Minibinder substitutions against a Synechococcus STAS domain protein

Target, a STAS domain-containing protein from an unclassified Synechococcus: MSSVHVLSPTGILNGESGEALEEQIRTALESTTSPLLVDCSALTFMDSSGFGHLVVALKLARQQQRDLFLCGLSAQLLMVLQLTGTDKVFRMFESRQDCEDSLAATS

Starting binder, 69 residues: MISFFDDESSPKMRYLRKNMPQEEIDLFIKYNSKVLRMLTGDDDDDEMTDDEWKEFDELLDKAMAIVQQ

Predicted complex (target, then binder):
């Protein structure tokens, strides 16, 4: 079983909750060396501002040569990524378990 | 680095090109390219300004509305 640091935002990912998620990621980058996973399964909707914060969060992780993955995206969240082409940039899994399985297979 | 707009594998982008004014498509592509450069690890710090984010947000919201119809 591989170790991954999981962040589980809920509800709507918008300007306010996106800023909070971004701060949680900054804190996690300081407090752990594990890959980060944003479990989106409890998110019902993402607006453009929430997307912007998710982009910044990925940039922060990459600047520190850290992995940040997504899982559990609803059709609405996936549509936003597809419209921006970022579905080809984010590494996404169907579930947290799939993410953990994938990391175990490549280590 | 590949440009996502050189990639014809995006049916939603093709639909948007048929259903949005060309000026808005051009701006969307411009800002979206900056977003993708931020993420693909190039050695620059070409970040979006607050005004650019606001304009991109409006364009993305419009694109979302068009695709959901």
């Amino acid at each position: 079983m591989s170790s991954v640091h999981v962040l589980s935002p809920t509800g709507i990912l918008n300007g306010e909750s996106g800023e909070a998620l971004e701060e949680q990621i900054r804190t996690a980058l300081e407090s752990t060396t594990s890959p980060l996973l944003v479990d989106c399964s409890a998110l019902t909707f993402m607006d453009s501002s929430g997307f912007g914060h998710l982009v910044v969060a990925l940039k922060l992780a990459r600047q520190q040569q850290r992995d940040l993955f997504l899982c559990g995206l609803s059709a609405q969240l996936l549509m936003v990524l597809q419209l921006t082409g970022t579905d080809k940039v984010f590494r996404m899994f169907e579930s947290r378990q799939d993410c953990e399985d994938s990391l175990a297979a490549t280590s | 680095m590949i440009s996502f707009f050189d990639d014809e594998s995006s049916p939603k982008m093709r639909y948007l090109r048929k259903n949005m004014p060309q000026e808005e498509i051009d701006l969307f592509i411009k800002y979206n390219s900056k977003v993708l450069r931020m993420l693909t690890g190039d050695d620059d710090d070409d970040e979006m300004t607050d005004d650019e984010w606001k304009e991109f947000d409006e364009l993305l919201d419009k694109a979302m509305a068009i695709v959901q119809q």

The site was a largely helical face of the target, with hydrophobic F51, V55, L58, M79, V80, L83 and V89 alongside polar S48, K59, R62, Q82 and T84. The binder met it mainly with helices 2 and 3. All structures and binding outcomes here came from computation, and none was measured. Each design was made from the running best, initially the starting binder, and only predicted improvements were carried forward.

1. D61Y and M64V changed helix 3, where D61 hydrogen-bonded to target S48 and M64 lay against target M79 and V80. The variant was predicted to bind less avidly than the running best. Y61 rested on target F45 and D47, and V64 on L83. Losing the hydrogen bond or shortening the hydrophobic side chain may have been responsible.

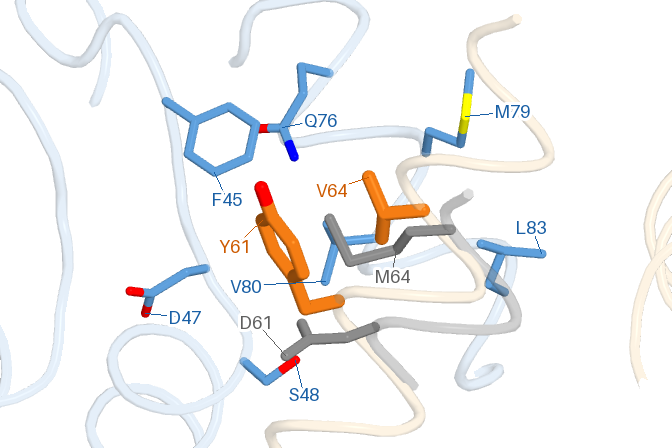
M64V and D61Y near target F45, D47, S48, M79, V80 and L83, with old side chains gray, new ones orange and target residues blue. Only one of the repeated predictions is pictured each time, with dashes for its possible hydrogen bonds; some don't hold up in repeat predictions, and the text doesn't count them.

2. S9Y replaced a loop serine with no steady target contact, and F28I a helix 2 residue that grazed target L83. The swap left a weaker predicted binder. Y9 found no partner and I28 still only grazed L83. Binder K12 and N32 changed partners and binder F56 left target F51, so the cost may have been indirect.

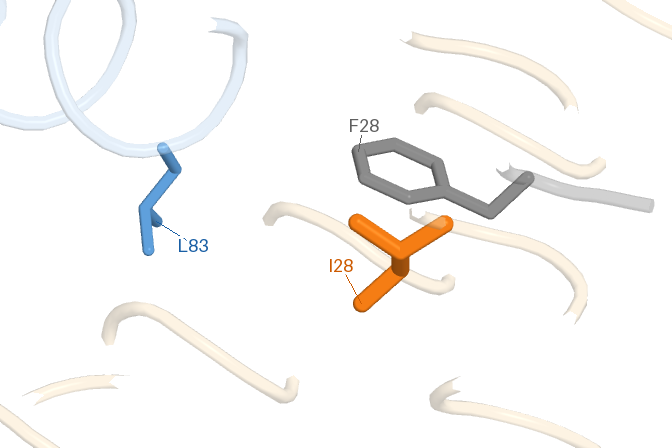
F28I beside target L83.

3. N32A and M64I were made together. In helix 2, N32 touched target T84 and hydrogen-bonded to its backbone, while M64 covered target M79 and V80. Predicted affinity improved, and this became the running best. A32 still touched T84, I64 met target F45, D47 and V80, and binder L16 and F28 settled against target L83. Closer hydrophobic packing may have outweighed the lost bond, though neither substitution was tested alone.

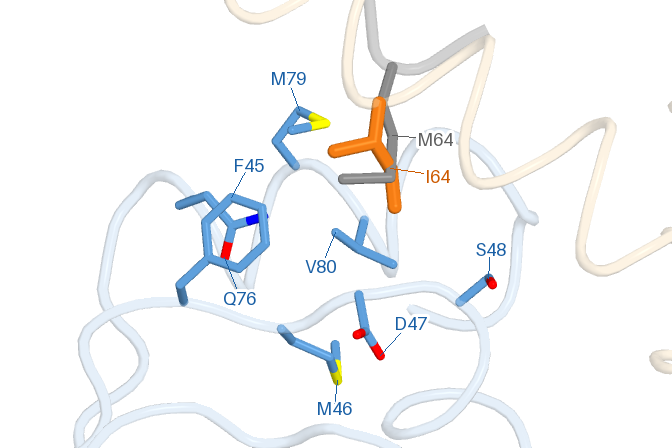
M64I among target F45, D47, M79 and V80.

4. L36V shortened a helix 2 leucine lying on target G85 and T86. The binder was a comparable hit to the running best in the prediction. V36 touched target V89 instead, and binder L16 left target L83. One small hydrophobic contact apparently substituted for another.

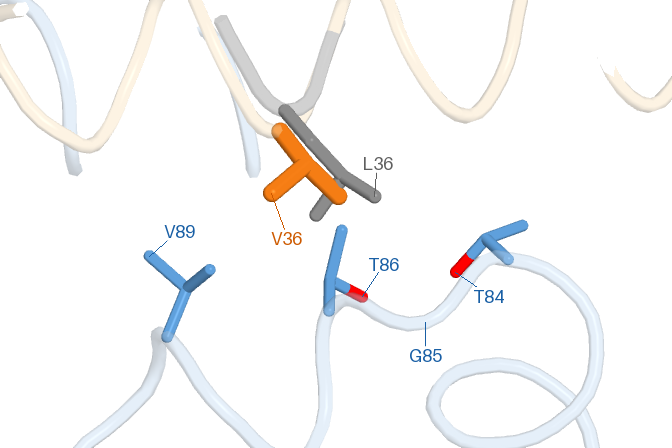
L36V near target T84, G85, T86 and V89.

5. D6T, K12Y and D57K came next. Loop residue D6 had no steady contact, K12 in helix 1 touched target M79, and D57 in helix 3 lay on target S48, hydrogen-bonding through its own backbone. The variant was expected to bind more avidly and became the running best. T6 stayed free, Y12 covered target M79, Q82 and L83 and hydrogen-bonded to Q82, and K57 kept the backbone bond while adding target S49. A tyrosine ring plausibly suited this partly hydrophobic, partly polar patch, but the credit could not be divided.

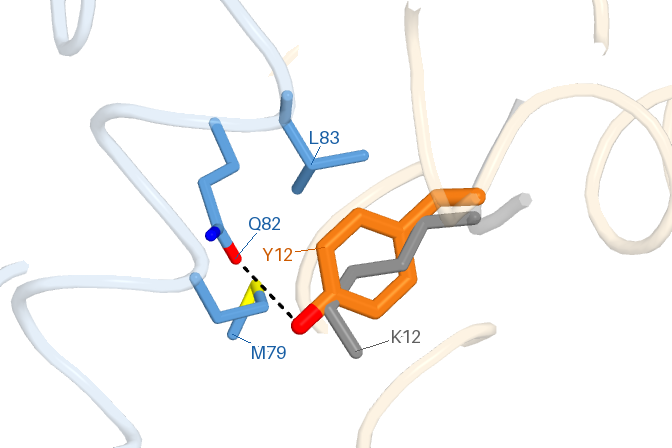
K12Y beside target M79, Q82 and L83.

6. D61S, A63L and I64L all fell in helix 3. D61 hydrogen-bonded to target S48 and its backbone, A63 touched target L83, and I64 covered target M79 and V80. Swapping them in weakened predicted binding. S61 only brushed S48, L63 stayed on L83, and L64 kept V80 but lost M79. Binder F4 and F5 also lost contacts. The missing hydrogen bonds and reduced packing were both possible causes.

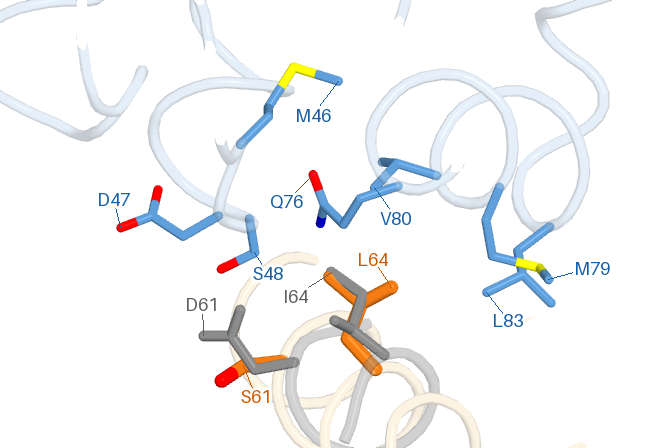
I64L and D61S near target S48, M79, V80 and L83.

7. P11R, T40A and Q68A replaced a loop proline on target Q82, a helix 2 threonine grazing target R62 and V89, and a helix 3 glutamine on target M79. Predicted affinity was maintained. R11 and A68 had no steady partners, A40 grazed R62, and binder V67 picked up target L83. The lost contacts seemed peripheral.

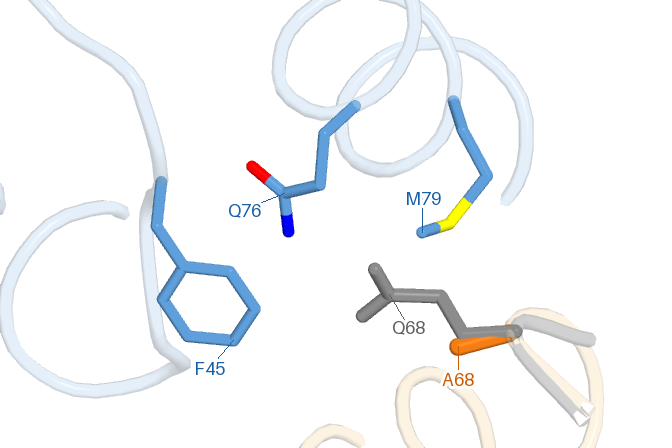
Q68A near target F45, Q76 and M79.

8. Y12W and V35M enlarged two residues: Y12, on target M79, Q82 and L83, and V35 in helix 2, on target V55. The result was modelled as a comparable hit. W12 kept the same partners and the hydrogen bond to Q82, suggesting that either polar aromatic could serve. M35 additionally reached target F51, without evident benefit.

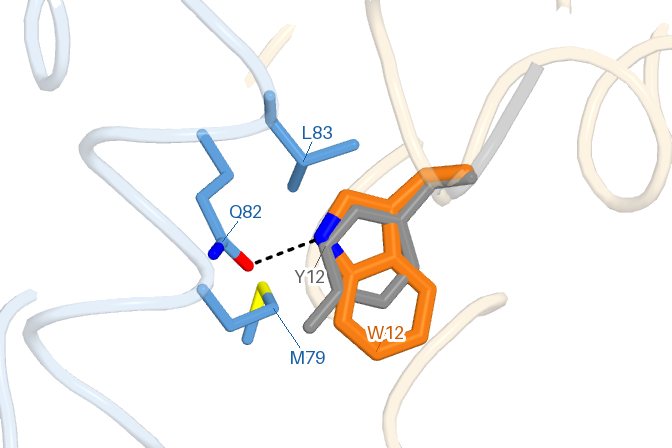
Y12W beside target M79, Q82 and L83.

9. L36V was tried again on the newer running best, where L36 still lay on target G85 and T86. The variant was predicted to bind about as well. V36 only skimmed target T84, G85, T86 and V89, so close packing here seemed dispensable.

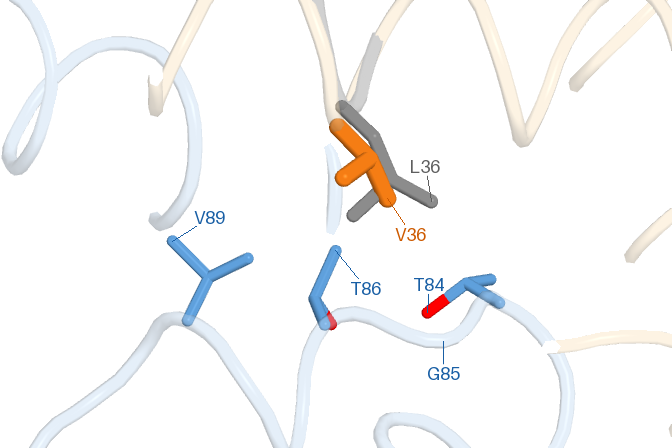
L36V beside target T84, G85, T86 and V89.

10. V35F and A63V added bulk where V35 touched target V55 and A63 touched target L83. The swap left an equally good predicted binder. F35 reached target F51 as well as V55, and V63 stayed on L83. The binder's N-terminal contacts also rearranged. As with methionine, extending position 35 to F51 brought no apparent gain.

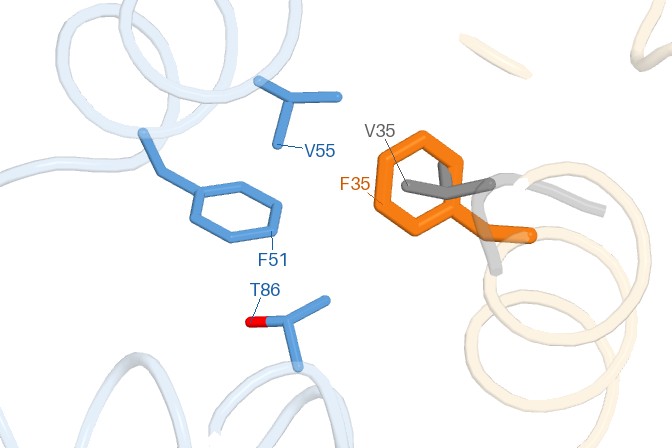
V35F near target F51, V55 and T86.

11. S9Q lengthened a loop serine whose backbone hydrogen-bonded to target K88. Computed affinity held steady. Q9 lost the bond and only brushed K88, which suggested that the bond contributed little in this design.

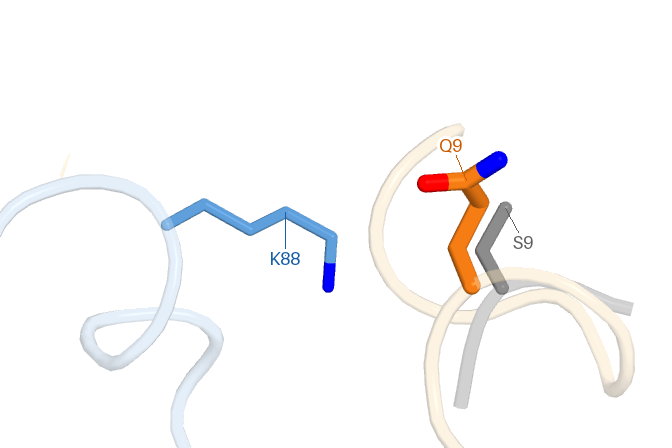
S9Q near target K88.

12. L39F and D61Y introduced two aromatics. L39 in helix 2 lay against target V55, L58, K59 and V89, its backbone hydrogen-bonding to R62, while D61 bonded to target S48. The binder was a comparable predicted hit. F39 kept those neighbours but packed on R62 in place of the bond, and Y61 only grazed S48. Either the D61 bonds were not essential or added packing offset their loss.

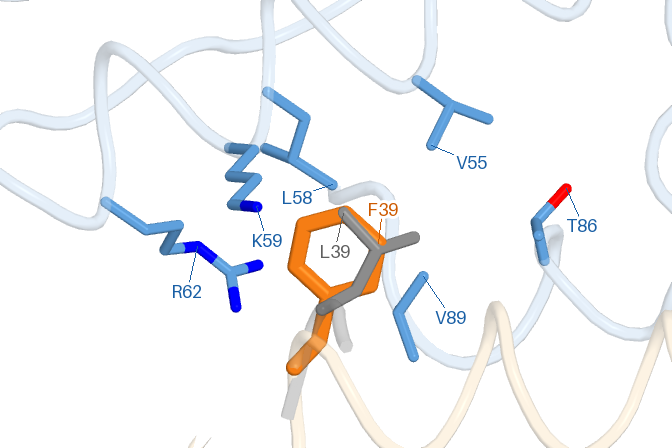
L39F among target V55, L58, K59, R62 and V89.

13. L39I altered the branching of that same leucine, on target V55, L58, K59 and V89. The variant was expected to bind about as well as the running best. I39 lost K59 but kept the other partners and the backbone bond to target R62. This patch appeared to accept several sizeable hydrophobic shapes.

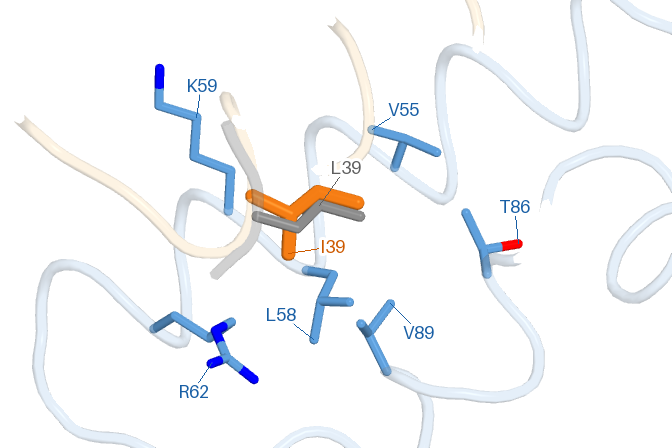
L39I among target V55, L58, K59, R62 and V89.

14. E47D, K57R and A63G changed a loop glutamate salt-bridged to target K59, the lysine on target S48 and S49, and the alanine on target L83. Swapping them in left predicted binding much the same. Binder D47 kept the salt bridge, R57 kept the lysine's contacts, and G63 only grazed L83. Conserving both charges probably preserved the interactions.

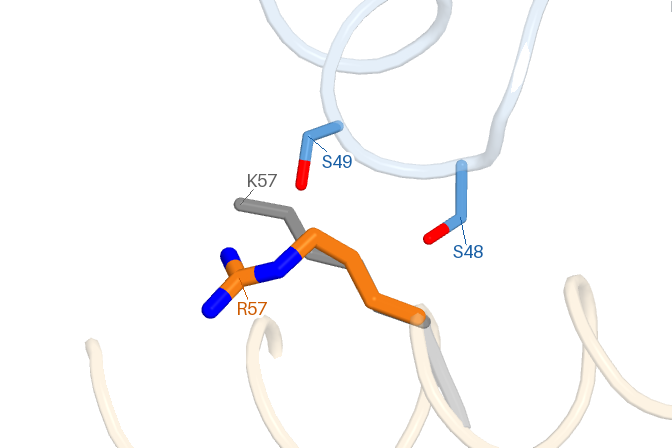
K57R beside target S48 and S49.

15. F4E put an acid in the N-terminal loop, where F4 rested on target G85 and K88. Predicted affinity improved, and this became the running best. E4 itself had no steady contact, but binder F5 and S10 moved onto target L83, and S10 hydrogen-bonded to the backbone of target Q82. Although some helix contacts were lost, removing the ring may have let the loop settle more favorably.

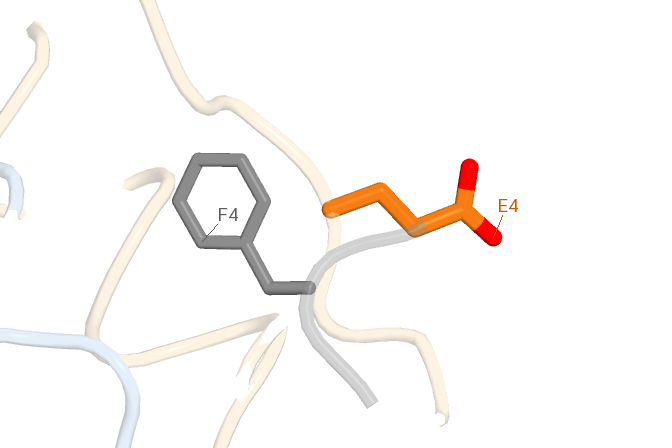
F4E, with the old binder laid onto the new pose and no target residue close enough to draw.

16. S9Q was repeated in the rearranged loop, where S9 skimmed target Q82, G85, D87 and K88. This time the binder was a weaker predicted hit. Q9 brushed Q82 and G85, while binder F5 and S10 stopped packing against target L83. A substitution tolerated earlier apparently disturbed the loop's new arrangement.

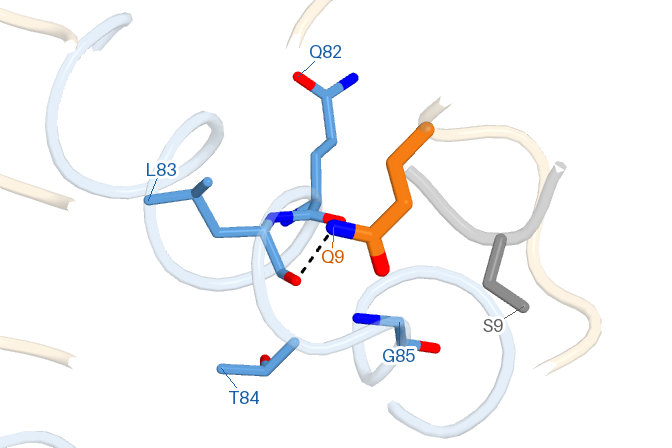
S9Q near target Q82, L83, T84 and G85, with the old binder laid onto the new pose.

17. S3F in the loop and M13Y in helix 1 replaced residues with no steady target contact. The variant was predicted to bind less avidly. Neither ring found a partner, and binder S10 and P11 lost their hold on target Q82 and L83. Helix 2 gained contacts, but these seemingly did not make up for the loop's losses.

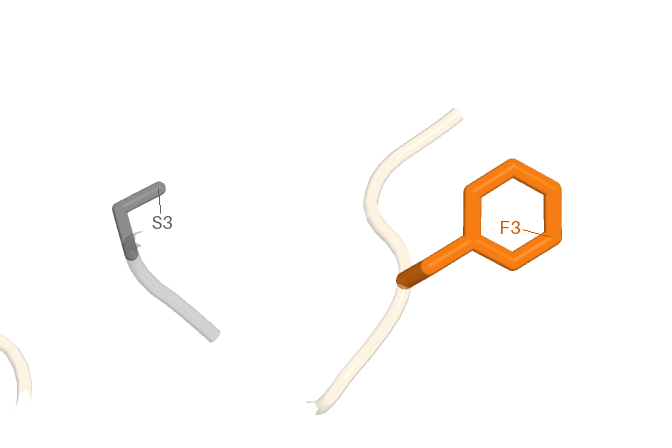
S3F, with the old binder laid onto the new pose and no target residue close enough to draw.

18. S9Q, D42G and A63I were combined. S9 lightly touched the target around G85 and K88, loop residue D42 had no steady partner, and A63 lay on target L83. The swap left a weaker predicted binder. Q9 made a backbone hydrogen bond to K88, G42 stayed free and I63 remained on L83. Binder S10 lost target Q82 and L83, and binder L16 lost L83, again pointing to a disturbed loop as a possible cause.

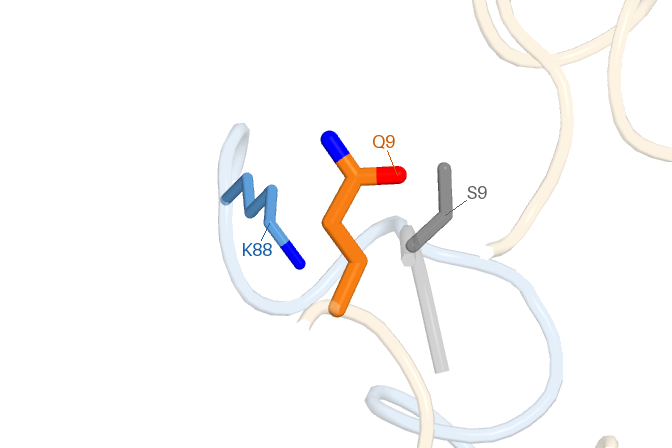
S9Q near target K88, with the old binder laid onto the new pose.

19. N19R changed a helix 1 residue with no steady contact, and V35I the valine on target V55. Predicted affinity was maintained. R19 found no partner and I35 stayed on V55, consistent with the earlier tolerance of larger hydrophobic residues there.

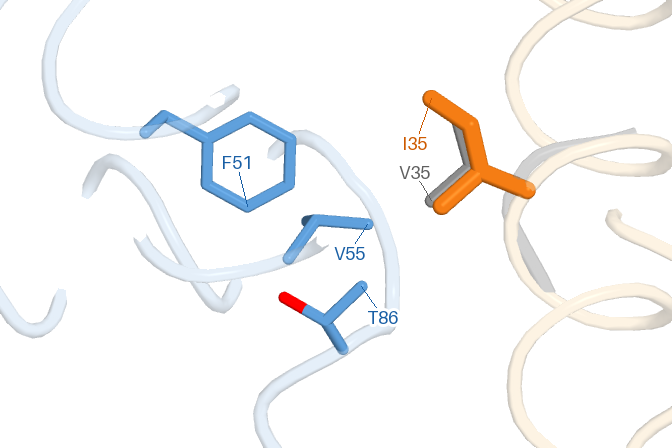
V35I near target F51, V55 and T86.

The best design overall was design 15, carrying F4E, D6T, K12Y, N32A, D57K and M64I. It was predicted to bind far better than the start, with a confidently modelled interface.

Final binder: MISEFTDESSPYMRYLRKNMPQEEIDLFIKYASKVLRMLTGDDDDDEMTDDEWKEFKELLDKAIAIVQQ

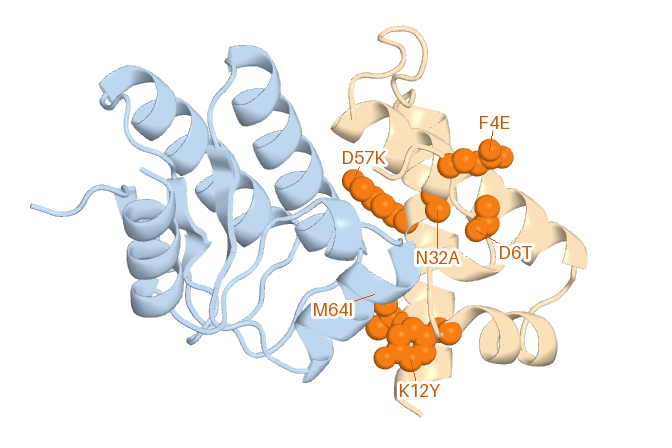
The final complex, with the target pale blue, the binder pale orange and side chains that differ from the start as orange spheres.

The predictions favored hydrophobic cover around target M79, V80 and L83, supplied by binder F5, L16, L60, I64 and V67, with a hydrogen-bonding aromatic, tyrosine or tryptophan, at position 12 beside target Q82. Isoleucine at 64 fared better than valine or leucine, though always alongside other substitutions. Around target V55, binder W53 stayed in place and positions 35 and 39 accepted various hydrophobic side chains, with no predicted gain from extra bulk. The polar contacts came from an acid at binder 47 facing target K59, and from binder D61 and the backbone of position 57 at target S48.

In the N-terminal loop, the predictions favored glutamate over phenylalanine at position 4, together with a small serine at 9 and S10 seated against target Q82 and L83. The changes to avoid were those that unseated this loop, including glutamine at 9 once E4 was present and the paired aromatics at 3 and 13.